The target is an exosome subunit from Archaea, possibly a single domain of it.

Target sequence: MIDKISIRAFVAVTEDEGRVREALSIFVPLDHISSQTALGHFGNEIKILEASLRRKEAQAFFQILHEQLPSEDSFRLHHEIPERLEGASHFHLRLDKQAAYKGLFRLTESKDALDICALVKTYPSNRQQAIKILSELI

Starting nanobody, numbered sequentially along the chain: EVQLVESGGGVVQPGGSLRLSCVASRITVSRNLMAWYRQTPGNQRDWLATISPLGILNYADSVKGRFTVSRDNAKNTVYLQMNSLRPEDTALYYCRDRGNDYWGQGTLVTVSS

The predicted pose of the binder on its target:
Amino acid sequence: MIDKISIRAFVAVTEDEGRVREALSIFVPLDHISSQTALGHFGNEIKILEASLRRKEAQAFFQILHEQLPSEDSFRLHHEIPERLEGASHFHLRLDKQAAYKGLFRLTESKDALDICALVKTYPSNRQQAIKILSELI
Amino acid sequence: EVQLVESGGGVVQPGGSLRLSCVASRITVSRNLMAWYRQTPGNQRDWLATISPLGILNYADSVKGRFTVSRDNAKNTVYLQMNSLRPEDTALYYCRDRGNDYWGQGTLVTVSS
């Protein structure tokens, strides 16, 4: 099952942090978004916004994703499940920040995105079982 | 065409309560980011609250604790419950579908002493 969803967004130098927080607020209350600063590849400071969804909220996330992703995005995500599953447990996708700001869901390959990582639990840990679980959700 | 129709505005004394409704047609409120705003004469529209497709609620600091946004998916309606009203809450209140940038015509709330 999906145990947890982690959501991360980088705030680009040219971006208003407030608008990135609004994009994340589609998924979590504003006061549940945390921030931290890290060093980028060139030594510049990068602000990172993070939030997490627990089991019940994580299930709701996938239900909404299934219902609201455009057909071409849903088709791509479904066919890319094996490529997006790190090991047996960490499933990765990216959603477009500008669409999320508007309350819409669009899959993207851009690095300028909402990075989403779903923790898939199987007992015992099993990659093929995780793929089957994700195939039924997406 | 998308229609958002606000209602429930009126005249109320300070400390009173009102519930505003926003009935939507041609969109589904549970699938869209729905928001409430208000506007006083000569000023821009101020954001008050949002309810997201996931049901996430967010509020402006000025109304947090006094106002509650909710929805009834069966009636395709978004609500704003306003409690402990103050004279400064007097404004024209708008419902908005933020993704499509569509606004209702507004409903007037007057809080008079």

All structures and effects on binding described here come from computation rather than experiment.

## Mutant 1: I56->V

Q: Is predicted binding worse or better with I56->V in the nanobody's CDR2?

A: Better, so this becomes the working design. Valine, one carbon smaller, touches the same target residues as isoleucine: I26, F27, V28 and P29. Elsewhere, binder L33 loses target I26, and binder R98 trades a hydrogen bond to target Y101 for contact with K102. These shifts do not clearly explain the gain.

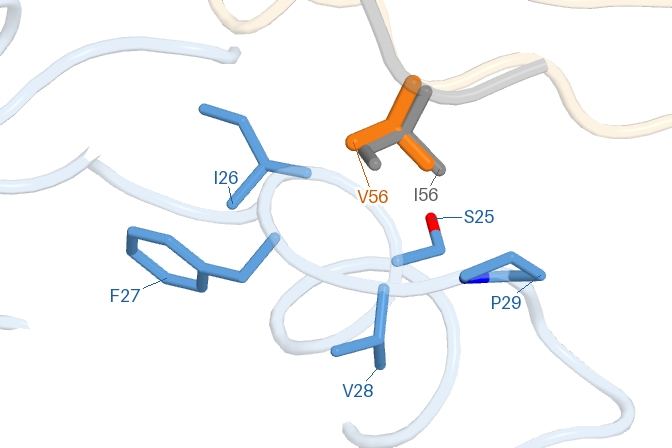
I56->V beside target residues S25 to P29, with the old side chain gray, the new one orange and the target blue. Dashes in these pictures mark polar contacts in a single prediction; only those that persist from model to model count as bonds in the text.

## Mutant 2: G99->Y

Q: Can I order G99->Y, in CDR3, without expecting to lose binding?

A: No, binding is predicted to drop sharply. Glycine's backbone hydrogen-bonds to that of target K102, whereas the tyrosine mutant cannot be placed reliably on the target. The ring may crowd this close approach.

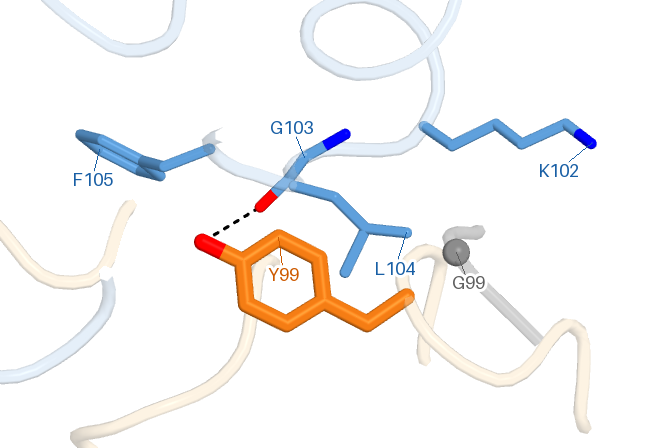
G99->Y with target K102, G103, L104 and F105.

## Mutant 3: L54->F

Q: If built, would the CDR2 mutant L54->F be expected to outbind the working design?

A: Most likely, yes, and it is carried forward alongside V56. Leucine touches target I26, F27, A60, F61 and I64. Phenylalanine gives up A60 but reaches L65 and F105, suggesting that its broad ring better fills this hydrophobic patch. Binder S30 and P53 also gain contact with target Q68, and binder R98 exchanges its K102 contact for the hydrogen bond to target Y101.

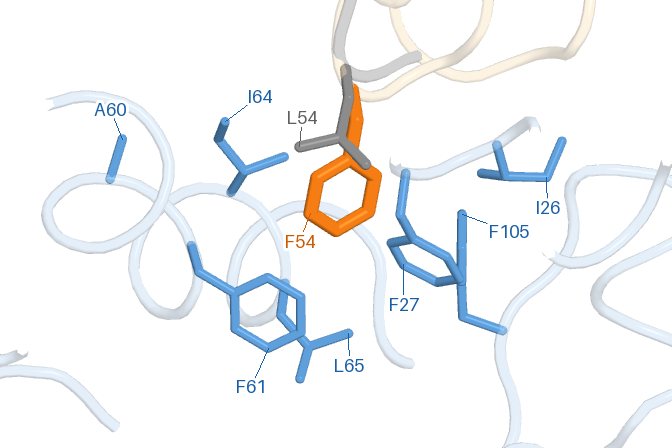
L54->F among target I26, F27, F61, I64, L65 and F105.

## Mutant 4: S52->M

Q: Which way is S52->M, in CDR2, predicted to shift affinity?

A: Steeply downward. Serine rests against target I26 and hydrogen-bonds to its backbone, but methionine leaves the complex without a dependable model. It lacks the hydroxyl and is probably too long for the space.

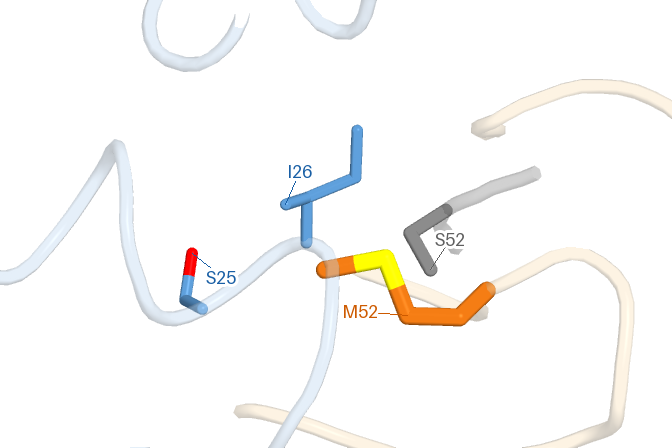
S52->M with target S25 and I26.

## Mutant 5: S30->H

Q: Does S30->H, in CDR1, sacrifice predicted binding strength?

A: No, strength is about the same, and the working design keeps serine. Both residues hydrogen-bond to target Q68 through their own backbone, so the side chain seems to matter little.

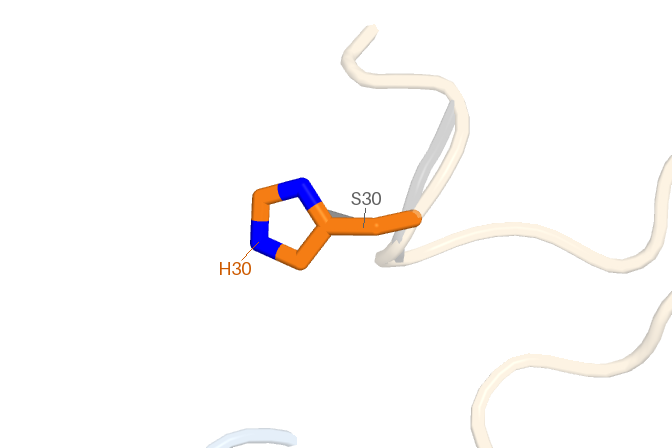
S30->H, with no target residue near enough to be drawn.

## Mutant 6: F54->M

Q: Is modelled binding worse or better with F54->M?

A: Worse. Methionine keeps target F27, F61 and I64 and adds A60, but loses I26, L65 and F105. Binder S30 and P53 also let go of target Q68. A slender, flexible chain apparently covers this patch less well than a ring.

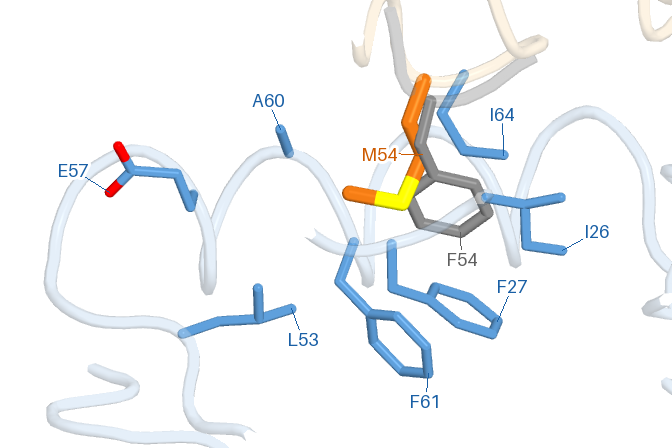
F54->M with target residues including I26, F27, A60, F61 and I64.

## Mutant 7: L33->E

Q: Can I order L33->E, in CDR1, and expect binding to hold?

A: No, binding likely drops. Leucine sits against target I26, K102 and G103, while glutamate only grazes I26 and G103. It forms no salt bridge with K102, so nonpolar packing seems to be lost with nothing in return.

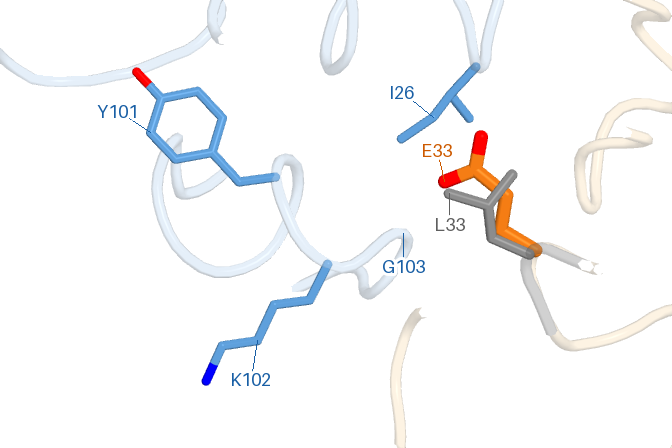
L33->E with target I26, Y101, K102 and G103.

## Mutant 8: P53->L

Q: Would a P53->L mutant, changed in CDR2, be predicted to beat the working design?

A: Probably not; it would fall short. Proline contacts target Q68 and F105, but leucine meets only G103. Binder R31 takes over the Q68 hydrogen bond from S30 and loses its own to target E67, while binder F54 loses target I26. Proline's compact, rigid ring may keep these neighbors in position.

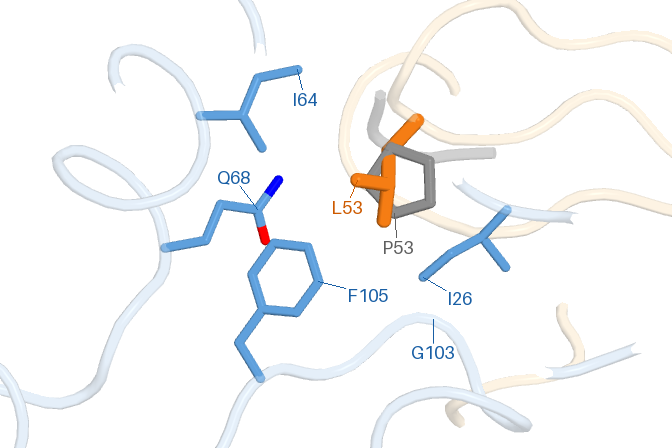
P53->L with target I26, I64, Q68, G103 and F105.

## Mutant 9: P53->I

Q: In which direction should P53->I move computed affinity?

A: Far downward. Isoleucine retains target Q68 and F105 and even adds I64, though binder S30 loses its bond to target Q68 and binder F54 loses target L65. The contacts hardly account for so large a drop. As with leucine, losing proline's hold on the loop shape may be responsible.

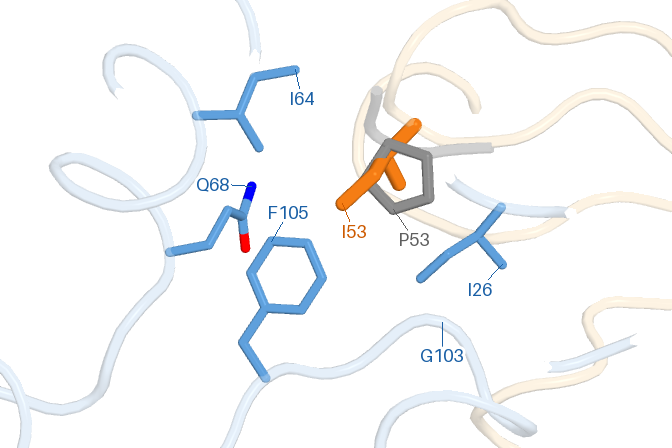
P53->I with target I26, I64, Q68, G103 and F105.

## Mutant 10: S30->R

Q: Is S30->R expected to cost binding strength?

A: No, predicted strength is roughly preserved, and serine stays. Arginine replaces the backbone hydrogen bond to target Q68 with a salt bridge to target E67. Charge pairs exposed to water often add little, which may be the case here.

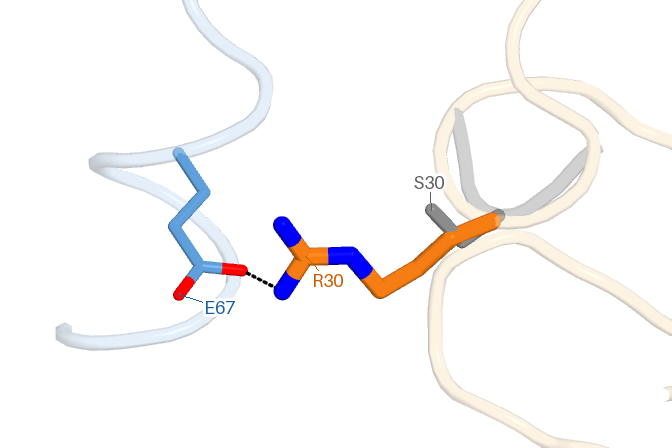
S30->R with target E67.

## Mutant 11: R98->S

Q: Does predicted binding get worse or better with R98->S in CDR3?

A: Much worse. Arginine forms a salt bridge with target E22 and a hydrogen bond to the backbone of target Y101. Short, neutral serine makes no lasting contact. Binder S30 and P53 lose their target contacts too, suggesting that arginine steadies the wider interface.

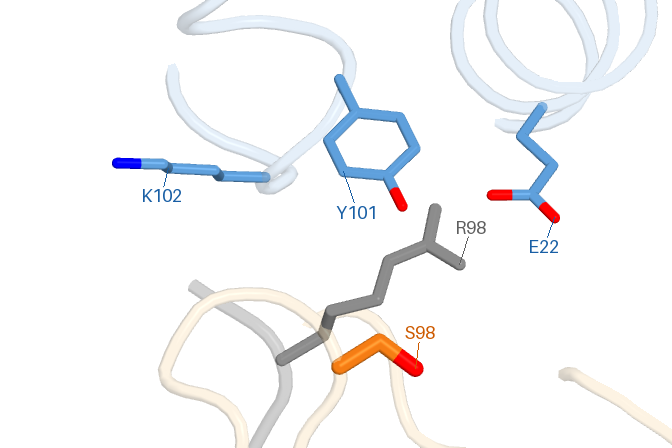
R98->S with target E22, Y101 and K102.

## Mutant 12: F54->I

Q: Can I order F54->I without worrying about a predicted loss of binding?

A: No, binding likely falls a long way. Of phenylalanine's partners, isoleucine keeps only target F27 and I64. Binder N58 gains a hydrogen bond to the backbone of target V28, but binder S30 and P53 lose their contacts. Hydrophobicity alone seems insufficient without the ring's reach and shape.

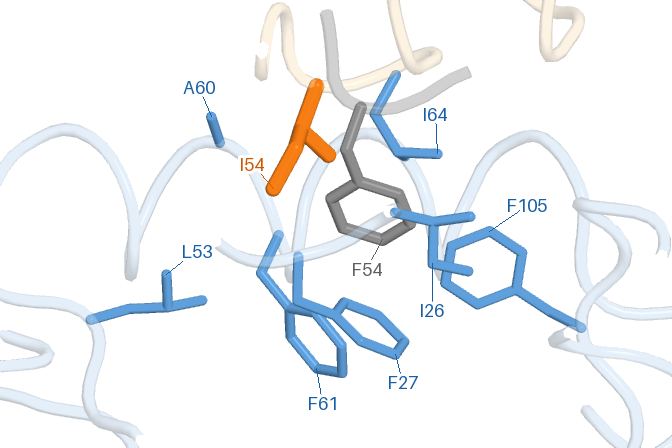
F54->I with target residues including I26, F27, F61, I64 and F105.

## Mutant 13: S52->E

Q: Assuming S52->E were built, should we expect it to outbind the working design?

A: Probably not; it would fall far short. Serine's hydrogen bond to target I26 gives way to a complex with no trustworthy placement. Glutamate adds bulk and sets a charge against the target's backbone, and either could be disruptive.

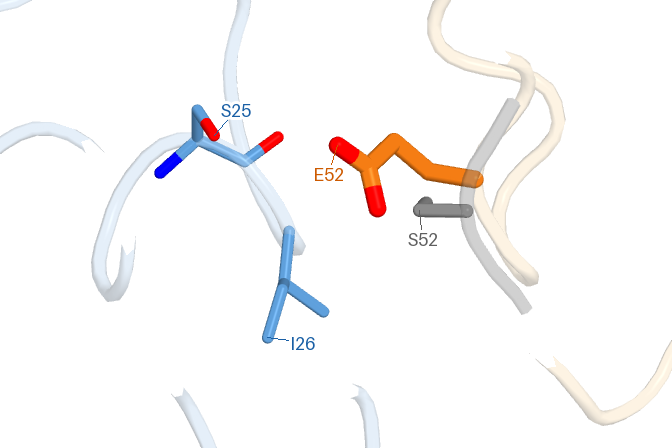
S52->E with target S25 and I26.

## Mutant 14: S52->L

Q: Where is S52->L predicted to take affinity?

A: Sharply downward. Leucine might seem a natural partner for target I26, but again no reliable binding arrangement emerges. Like methionine and glutamate, it is considerably larger than serine and lacks its hydroxyl.

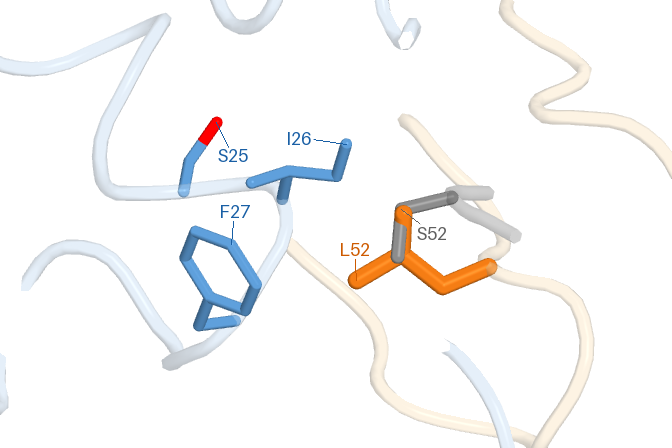
S52->L with target S25, I26 and F27.

## Mutant 15: S52->T

Q: Does S52->T give up modelled binding strength?

A: No, it is essentially unchanged, so the working design retains serine. Threonine keeps both the packing against target I26 and the hydrogen bond to its backbone. The site appears to accept an extra methyl group on a short, hydroxyl-bearing side chain.

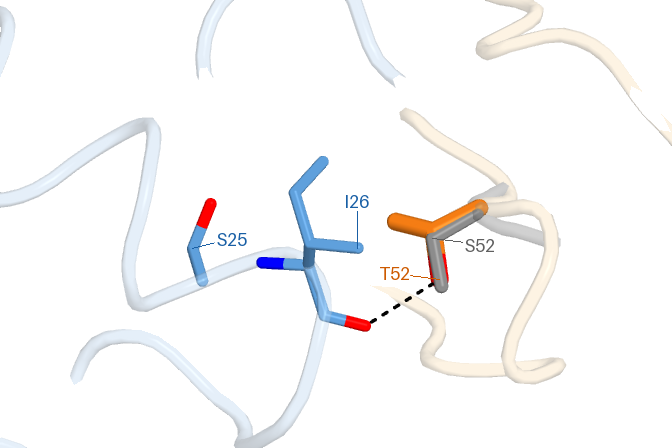
S52->T with target S25 and I26.

## Mutant 16: R98->A

Q: Is binding expected to be worse or better with R98->A?

A: Far worse. Alanine loses the links to target E22 and Y101 and merely brushes K102. Together with the serine result, this points to a need for arginine's length, charge or both.

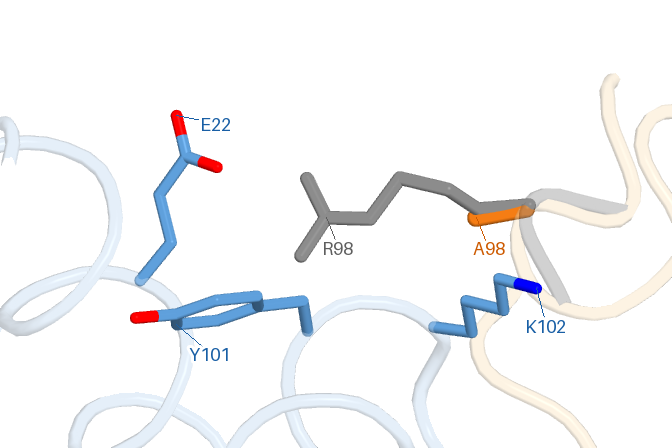
R98->A with target E22, Y101 and K102.

## Mutant 17: G99->W

Q: Can I order G99->W and expect to keep binding intact?

A: No, binding is predicted to weaken. Tryptophan lies against target I26, K102, G103 and F105, but glycine's backbone hydrogen bond to K102 disappears. So do the hydrogen bonds from binder S30 and R98 to target Q68 and Y101, and binder P53's contact with target F105. Added packing apparently cannot make up for them, though it is unclear why tyrosine fares worse still.

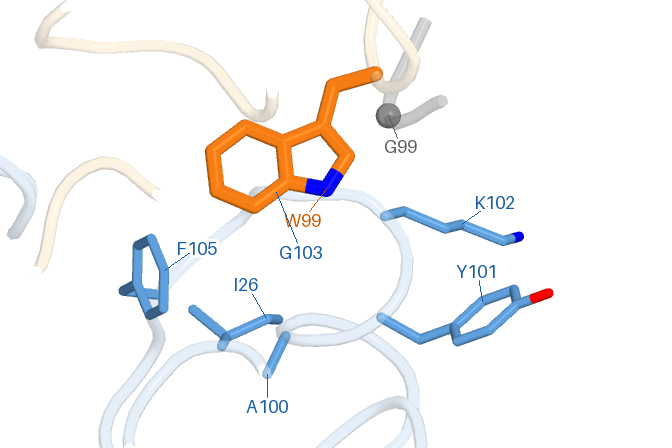
G99->W with target I26 and residues A100 to G103 and F105.

## Mutant 18: L33->Q

Q: If L33->Q were made, would it be expected to bind better than the working design?

A: Probably not; it would bind less well. Leucine's packing becomes glancing contact with target S25, I26, K102 and G103. Since neutral glutamine falls short as glutamate does, the likely problem is the loss of a branched, nonpolar side chain rather than charge alone.

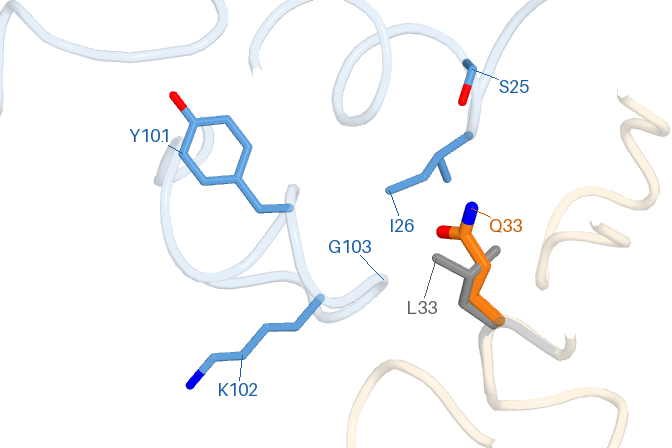
L33->Q with target S25, I26, Y101, K102 and G103.

## What this target wants from a binder

The best design overall is mutant 3, carrying I56->V and L54->F. It is predicted to bind far better than the starting nanobody, with moderate confidence in the modelled interface.

Final sequence: EVQLVESGGGVVQPGGSLRLSCVASRITVSRNLMAWYRQTPGNQRDWLATISPFGVLNYADSVKGRFTVSRDNAKNTVYLQMNSLRPEDTALYYCRDRGNDYWGQGTLVTVSS

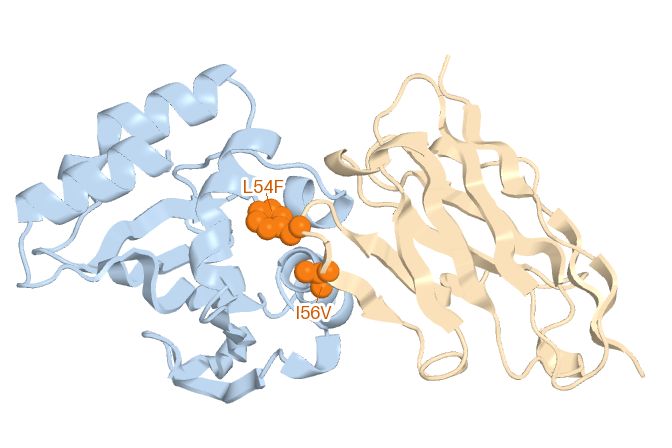
The whole final complex, with the target pale blue, the binder pale orange and the side chains changed from the start as orange spheres.

In CDR2, the predictions favor phenylalanine at 54, spanning target I26, F27, F61, I64, L65 and F105. Around it, they favor proline at 53, valine over isoleucine at 56, and a small hydroxyl-bearing serine or threonine at 52 to bond with the target's I26 backbone. Binder N58 also hydrogen-bonds to the backbone of target S25 and L30, but is untested.

In CDR3, they favor arginine at 98 to reach target E22 and Y101, and glycine at 99 to meet the target's K102 backbone. In CDR1, nonpolar leucine is preferred at 33, while position 30 accepts serine, histidine or arginine about equally.

The predictions argue against side chains larger than threonine at 52, leucine or isoleucine at 53, aliphatic replacements for the ring at 54, polar residues at 33, short residues at 98 and bulky aromatics at 99.